Substitutions in a nanobody against a BolA family regulator

The target is a BolA family transcriptional regulator from Gammaproteobacteria.

Target sequence: MNSRIDIIEQILRQELNIHELIIEDEGHLHKGHKPAKEGKMHLRISIVSDDFIDSSPIQRHQIIYSLLAEFLKDELHALSLELKTIEEMGVD

Starting nanobody, numbered sequentially along the chain: EVQLVESGGGVVQPGGSLRLSCVASRITISSYKMAWYRQTPGNQRDWLATIFRSGVITYADSVKGRFTVSRDNAKNTVYLQMNSLRPEDTALYYCRDKSNNYWGQGTLVTVSS

All structures, gains, losses and neutral effects described here are computational estimates, not measurements.

1. In the binder's CDR2 loop, Arg53 hydrogen-bonds to target Gln14 and, through its backbone, to Glu15. Val56 rests against target Ser66, and Thr58 grazes Ile63. Would Arg53Glu, Val56Ala and Thr58Ile be a gain or a loss for binding? Result: A large predicted loss, so the start remains the running best. The variant cannot be placed reliably on the target. A new negative charge beside target Glu15 may be repelled, and alanine offers less packing surface.

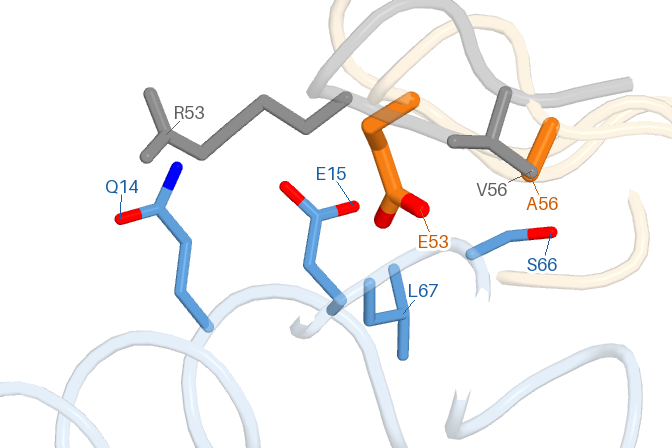
Arg53Glu and Val56Ala near target Gln14, Glu15, Ser66 and Leu67, with old side chains gray, new ones orange and target residues blue. Here and below, any dashes link polar atoms that lie close in one sampled model; a bond that most other predictions lack is treated as absent in the text.

2. In CDR3, Lys98 forms salt bridges with target Asp51 and Asp54 and a backbone hydrogen bond to Asn17, which binder Ser99 only brushes. Are Lys98Arg and Ser99Thr, together with Thr58Glu near target Ile63, tolerated without loss of affinity? Result: Yes, and predicted affinity even improves, so all three enter the running best. Glu58 hydrogen-bonds to target Ser55 and lies against Ile63. Arg98 bridges to target Asp54, Thr99 now makes the backbone bond to Asn17, and Val56 gains contact with Leu67. The longer side chain at 58 plausibly helps, but no single substitution can claim the credit.

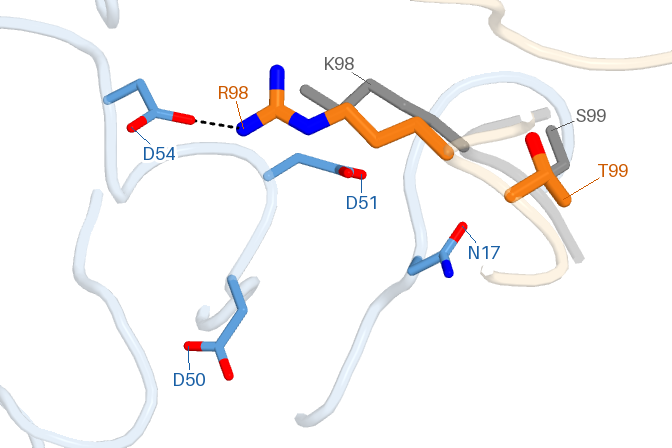
Lys98Arg and Ser99Thr near target Asn17, Asp50, Asp51 and Asp54.

3. Lys33, in CDR1, hydrogen-bonds to target Asn17 and the Glu15 backbone, and forms a salt bridge with Asp51. Arg53 holds target Gln14 and Glu15, while Glu58 meets Ser55 and Ile63. Is a variant with Lys33Leu, Arg53Phe and Glu58Arg going to bind worse? Result: Yes, it is predicted to bind far worse. No dependable complex emerges. Leucine can supply neither lysine's charge nor its side-chain hydrogen bonds, which is one likely cost.

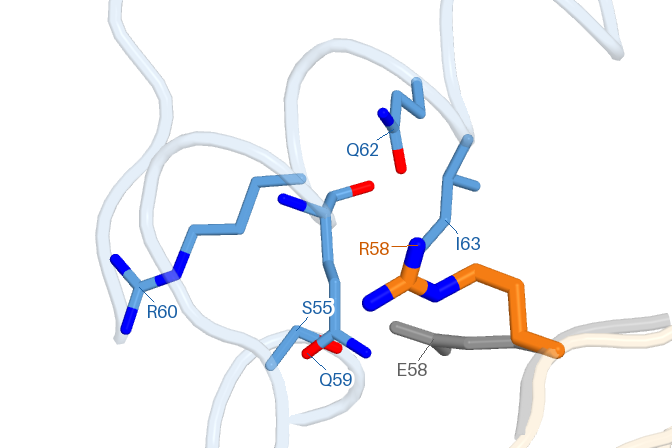
Glu58Arg, overlaid on the earlier pose, near target Ser55, Gln59, Arg60, Gln62 and Ile63.

4. In CDR2, Phe52 sits against target Glu15 and Ile63, Val56 against Ser66 and Leu67, and the backbone of Tyr59 bonds to target Gln59. What happens to binding if we go with Phe52Tyr, Val56Thr and Tyr59Phe? Result: Predicted binding gets weaker, and the running best stands. Tyr52 and Phe59 keep their contacts, but Thr56 only skims target Ile63, Ser66 and Leu67. Added hydroxyl groups may suit this largely nonpolar helical surface poorly.

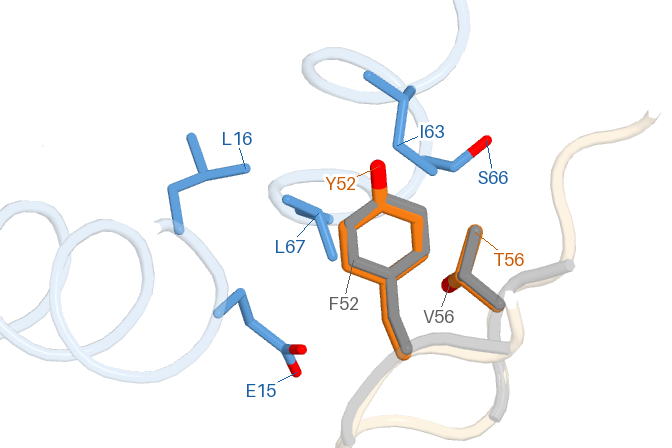
Phe52Tyr and Val56Thr near target Glu15, Leu16, Ile63, Ser66 and Leu67.

5. Lys33 links target Glu15, Asn17 and Asp51, Glu58 reaches Ser55 and Ile63, and Tyr59 bonds to Gln59. With Lys33Asn, Glu58Asn and Tyr59Ser, which way does binding move? Result: Downward, as modelled binding deteriorates. The binder's placement is uncertain. Asparagine is polar but short and uncharged, so it probably cannot reproduce the reach of either residue it replaces.

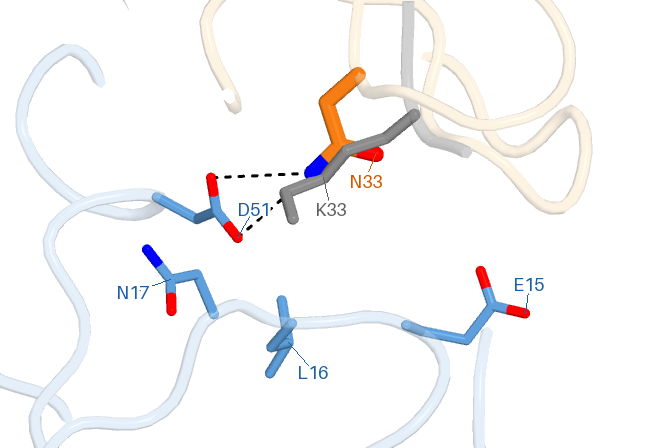
Lys33Asn near target Glu15, Leu16, Asn17 and Asp51.

6. Arg53 hydrogen-bonds to target Gln14 and uses its backbone to bond to Glu15. Would Arg53Ile alone be a gain or a loss? Result: A predicted gain, and Ile53 joins the running best. The bond to target Gln14 goes, the backbone bond stays, and isoleucine nestles against Glu15. Compact nonpolar packing seems worth more here than a hydrogen bond from a long, flexible side chain.

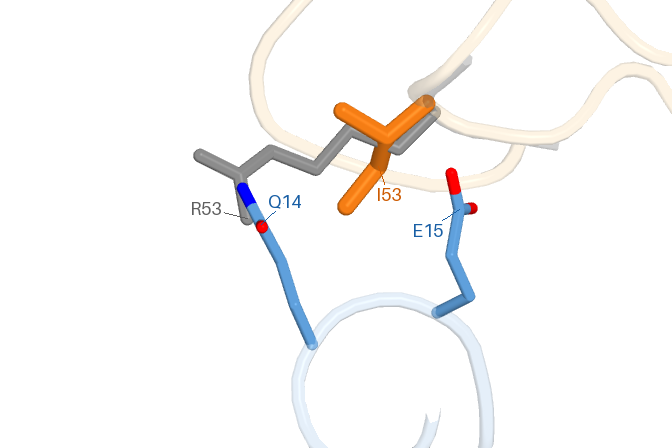
Arg53Ile near target Gln14 and Glu15.

7. In the running best, Phe52 covers target Glu15, Ile63 and Leu67, Glu58 meets Ser55 and Ile63, and Arg98 now pairs with both Asp51 and Asp54. Are Phe52His, Glu58Val and Arg98Tyr tolerated? Result: No, much of the predicted affinity is lost. There is no trustworthy pose to inspect. A more polar ring, a missing hydrogen-bond acceptor and a missing positive charge could each contribute.

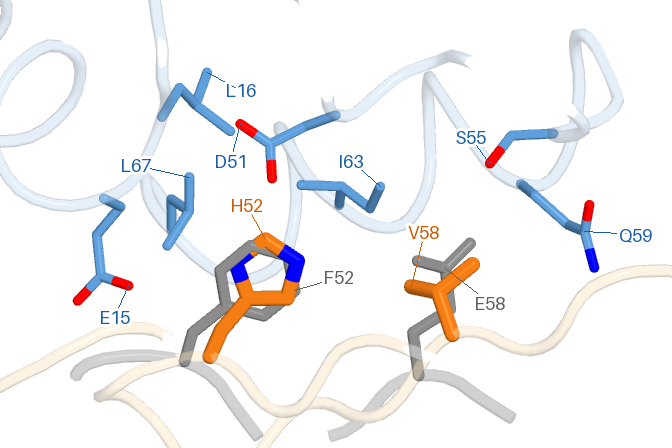
Phe52His and Glu58Val near target Glu15, Ser55, Ile63 and Leu67.

8. Ile57 lies in CDR2 but makes no lasting contact with the target. Is the Ile57Leu variant going to bind worse? Result: No, it is predicted to bind about equally, and the running best keeps Ile57. Leucine also stays clear of the target, so this swap between similar side chains probably changes little at the interface.

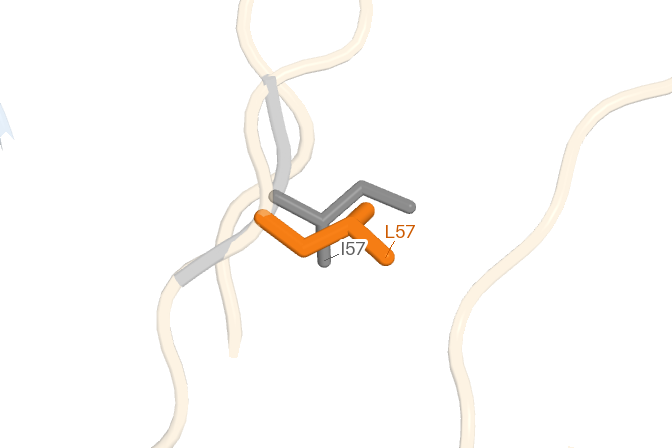
Ile57Leu, with no target residue near enough to draw.

9. Tyr32, in CDR1, has no persistent partner on the target. What happens if we go with Tyr32Asn? Result: Nothing really; computed binding is roughly unchanged, and the substitution is not kept. Asn32 finds no partner either, which suggests that binding does not depend on the ring.

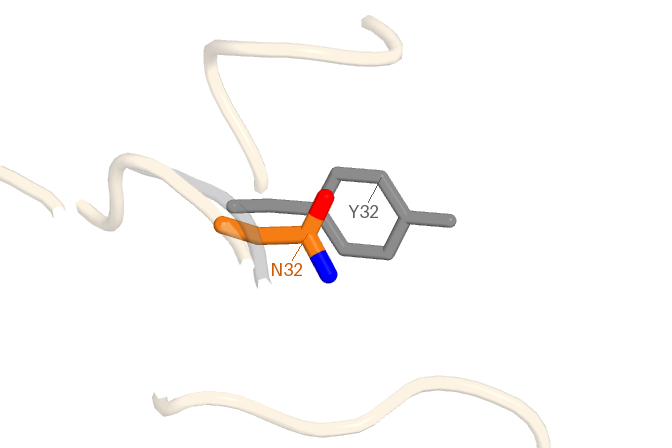
Tyr32Asn, with no target residue within drawing range.

10. Lys33 engages target Glu15, Asn17 and Asp51, Ile53 leans on Glu15, and Arg98 pairs with Asp51 and Asp54. In which direction do Lys33Met, Ile53Tyr and Arg98Trp take binding? Result: Steeply downward, by prediction. No convincing complex forms. Methionine approximates lysine's shape without its charge, and with Arg98 also gone, the target's aspartates lose both positive partners, a likely cause.

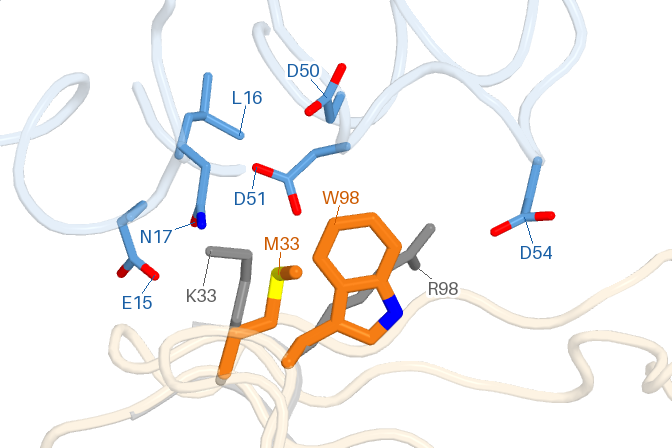
Arg98Trp and Lys33Met, overlaid on the earlier pose, near target Glu15, Asn17, Asp51 and Asp54.

11. Phe52 spans target Glu15, Ile63 and Leu67, while Glu58 bonds to Ser55 and Tyr59 to Gln59. Would Phe52Val, Glu58Asn and Tyr59Asn be a gain or a loss? Result: A large computed loss. The binding position is unresolved. Valine is nonpolar but may be too small to cover what the ring does, and Asn58 may fall short of target Ser55.

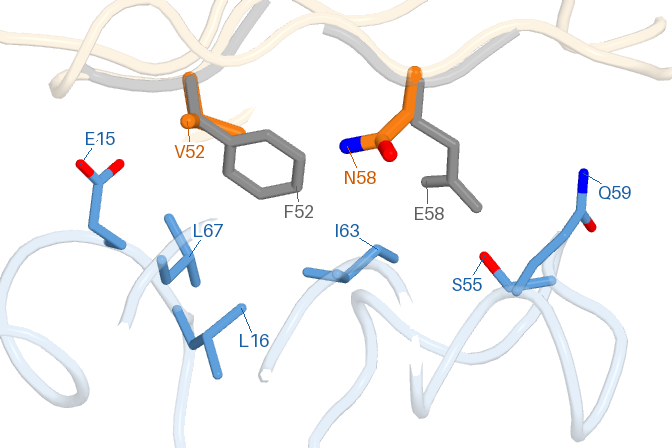
Glu58Asn and Phe52Val, overlaid on the earlier pose, near target Glu15, Ser55, Ile63 and Leu67.

12. Val56 contacts target Ser66 and Leu67, Tyr59 bonds to Gln59, and Arg98 bridges Asp51 and Asp54. Does affinity survive Val56Ser, Tyr59Arg and Arg98His? Result: No, predicted affinity falls sharply. The variant has no well-defined pose. Serine gives up nonpolar surface, and histidine, mostly uncharged at neutral pH, is probably a poor partner for the aspartates.

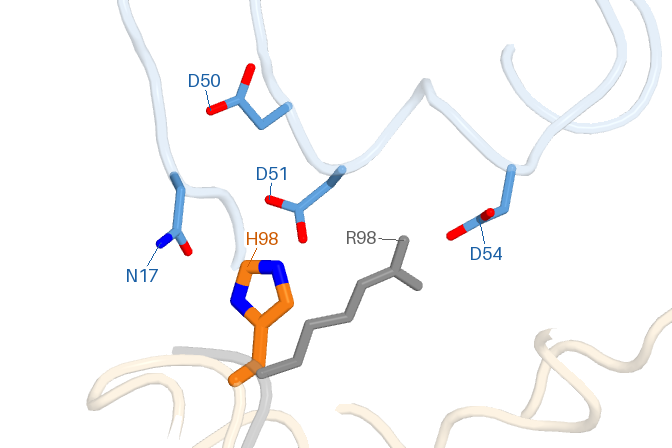
Arg98His, overlaid on the earlier pose, near target Asn17, Asp50, Asp51 and Asp54.

13. Val56 lies on target Ser66 and Leu67, Arg98 meets Asp51 and Asp54, and the Thr99 backbone bonds to Asn17. Will Val56Asn, Arg98Ala and Thr99Leu make binding worse? Result: Yes, far worse in the prediction. No reliable arrangement is found. Alanine cannot form salt bridges and asparagine is a poor match for target Leu67, so either may be responsible.

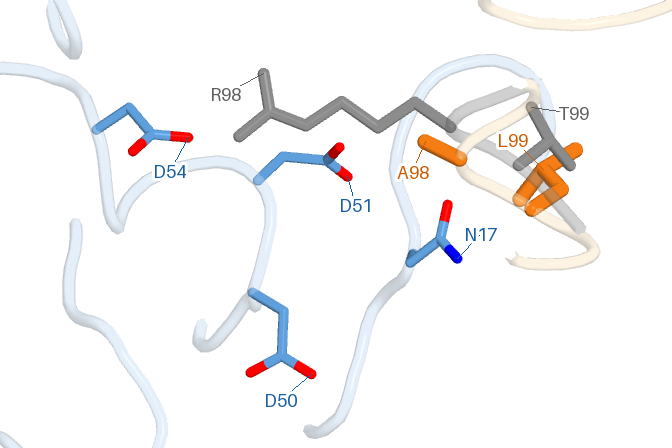
Thr99Leu and Arg98Ala, overlaid on the earlier pose, near target Asn17, Asp50, Asp51 and Asp54.

14. Lys33 and Arg98 share target Asp51, with further bonds to Glu15, Asn17 and Asp54 between them, and Glu58 meets Ser55 and Ile63. What follows from Lys33Tyr, Glu58Val and Arg98Leu? Result: Binding is expected to get much weaker. The complex cannot be modelled with confidence. As in step 10, bulk apparently does not make up for charge at the acidic patch.

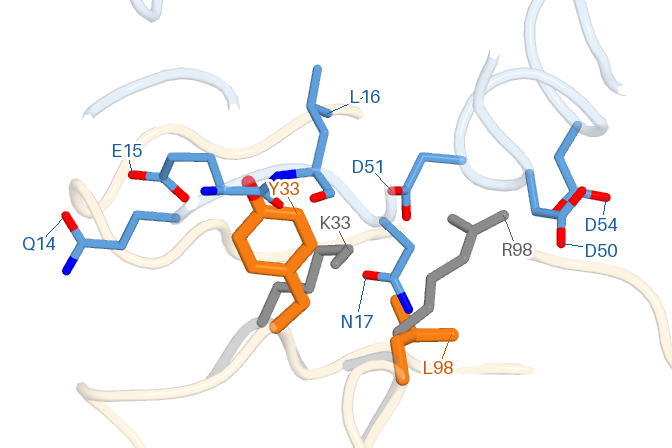
Lys33Tyr and Arg98Leu, overlaid on the earlier pose, near target Glu15, Asn17, Asp51 and Asp54.

15. Phe52 touches target Glu15, Ile63 and Leu67, Ile57 has no steady partner, and Glu58 touches Ser55 and Ile63. Which way does binding go with Phe52Tyr, Ile57Leu and Glu58Arg? Result: Far downward, as computed. Tyr52 loses target Ile63, Arg58 bonds to Gln62 instead of Ser55 while still touching Ile63, and Leu57 stays clear. Elsewhere, Lys33 loses its packing on target Asp51, Arg98 its salt bridge there, and Ile53 its packing on Glu15. Since Ile57Leu alone is neutral, the other two substitutions probably shift the binder's seating.

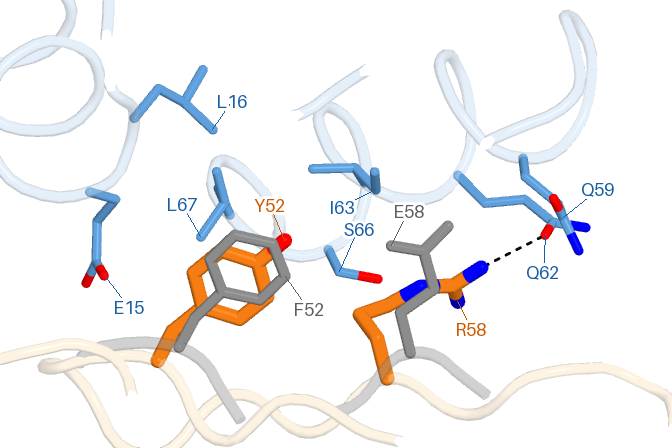
Phe52Tyr and Glu58Arg near target Glu15, Gln62, Ile63 and Leu67.

16. Ile29 and Tyr32 in CDR1 and Ile57 in CDR2 all lack steady contact with the target. Would Ile29Val, Tyr32Asn and Ile57Leu together be a gain or a loss? Result: A predicted gain, and all three pass into the running best. Val29 and Asn32 remain out of contact, Leu57 just brushes target Ile63, and Lys33 stops packing against Glu15. These contacts do not explain the improvement. Tyr32Asn and Ile57Leu are each neutral alone, so Ile29Val or the combination may subtly reshape the loops.

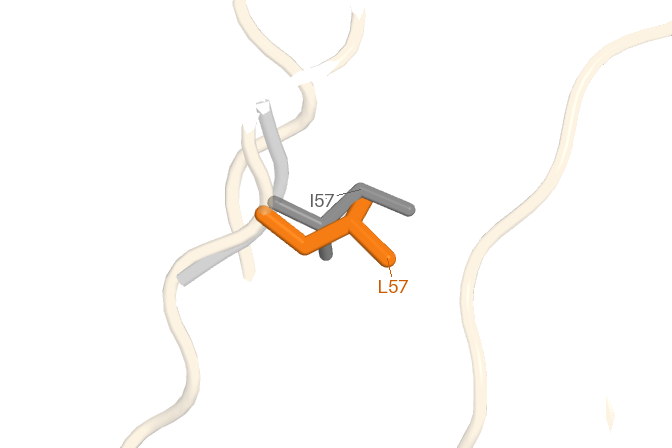
Ile57Leu, with no target residue close enough to show.

17. Binder Ser54, in CDR2, hydrogen-bonds to target Glu15 through both backbone and side chain. Is Ser54Asp tolerated? Result: No, predicted affinity drops greatly, and no credible pose remains. Here a single substitution accounts for the loss. Aspartate probably hurts by replacing a hydrogen-bond donor with a negative charge right beside the target's glutamate.

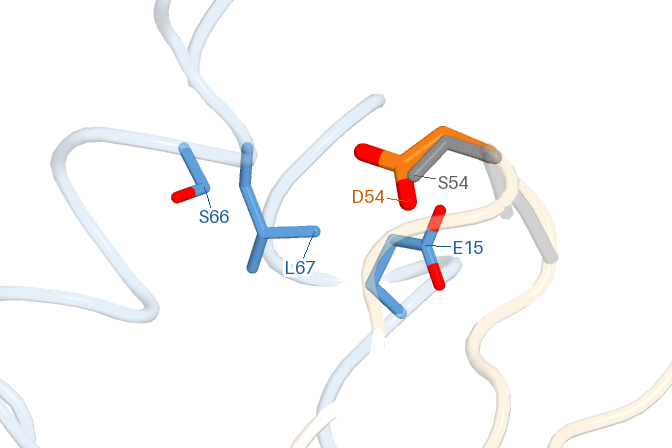
Ser54Asp, overlaid on the earlier pose, near target Glu15, Ser66 and Leu67.

18. Lys33 bonds to target Glu15, Asn17 and Asp51, Val56 rests on Ser66 and Leu67, and Arg98 pairs with Asp51 and Asp54. Is a variant with Lys33Glu, Val56Tyr and Arg98Asn going to bind worse? Result: Yes, modelled binding is far worse. The binder finds no clear position. Reversing one positive charge and removing the other likely turns attraction into repulsion, and tyrosine may crowd the target helix.

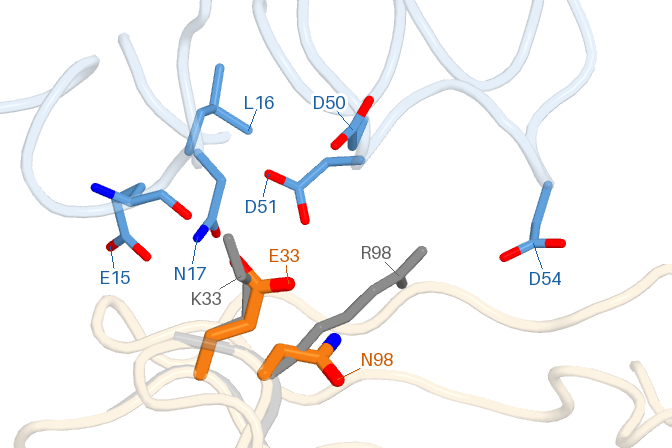
Lys33Glu and Arg98Asn, overlaid on the earlier pose, near target Glu15, Asn17, Asp51 and Asp54.

19. Glu58 meets target Ser55 and Ile63, Arg98 bridges Asp51 and Asp54, and Thr99 bonds to Asn17. What happens with Glu58Phe, Arg98His and Thr99Lys? Result: Predicted binding gets much weaker. Phe58 spreads over target Gln62, Ile63 and Ser66, but His98 only grazes Asn17 and Asp51, and Lys99 merely skims Arg13, Gln14, Leu16 and Asn17. Neither the extra packing nor a positive charge one position along appears to replace the lost polar bonds.

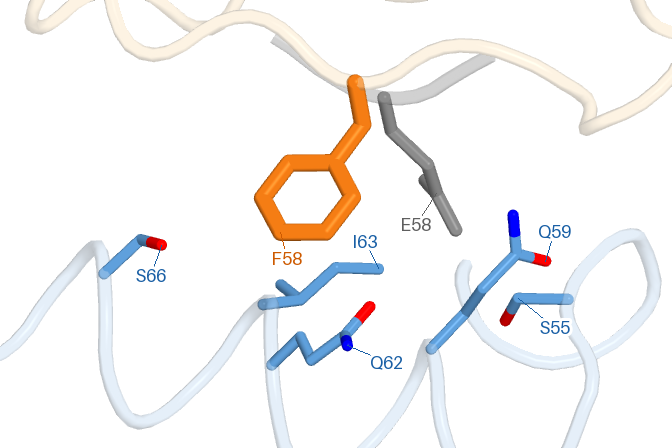
Glu58Phe near target Ser55, Gln59, Gln62, Ile63 and Ser66.

The overall best is the design from step 16, carrying Ile29Val, Tyr32Asn, Arg53Ile, Ile57Leu, Thr58Glu, Lys98Arg and Ser99Thr. It is predicted to bind far better than the start, with moderate confidence in the modelled interface.

Final sequence: EVQLVESGGGVVQPGGSLRLSCVASRITVSSNKMAWYRQTPGNQRDWLATIFISGVLEYADSVKGRFTVSRDNAKNTVYLQMNSLRPEDTALYYCRDRTNNYWGQGTLVTVSS

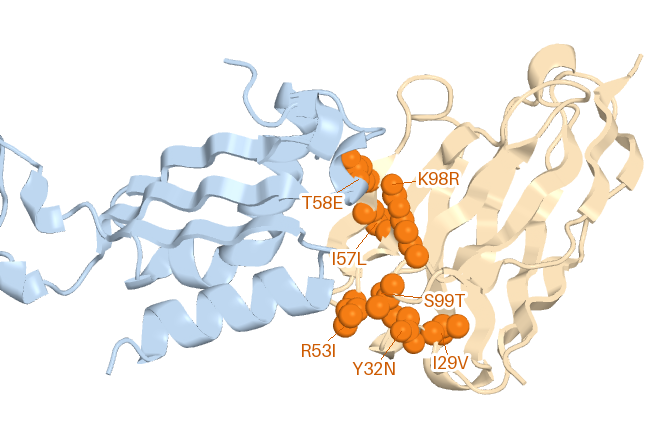
The final complex, with the target pale blue, the binder pale orange and side chains that differ from the start as orange spheres.

What does this target want from a binder? The predictions favor long, positively charged side chains, Lys33 and Arg98, facing target Asp51 and Asp54, with framework Trp47 also resting on Asp54. Around target Glu15, they favor a compact nonpolar Ile53 and a small hydrogen-bond donor, Ser54. Phe52 and Val56 give nonpolar cover to the target helix bearing Ile63, Ser66 and Leu67, while Glu58 touches Ile63 and bonds to Ser55. Binder positions 59 and 99 contribute backbone bonds to target Gln59 and Asn17, so their side-chain needs are less clear.

The predictions disfavor an acidic side chain near target Glu15, loss of positive charge at binder positions 33 or 98, and smaller or more polar residues at 52 and 56. Only the warning against Ser54Asp rests on a lone substitution; the others are inferred from substitutions made in groups.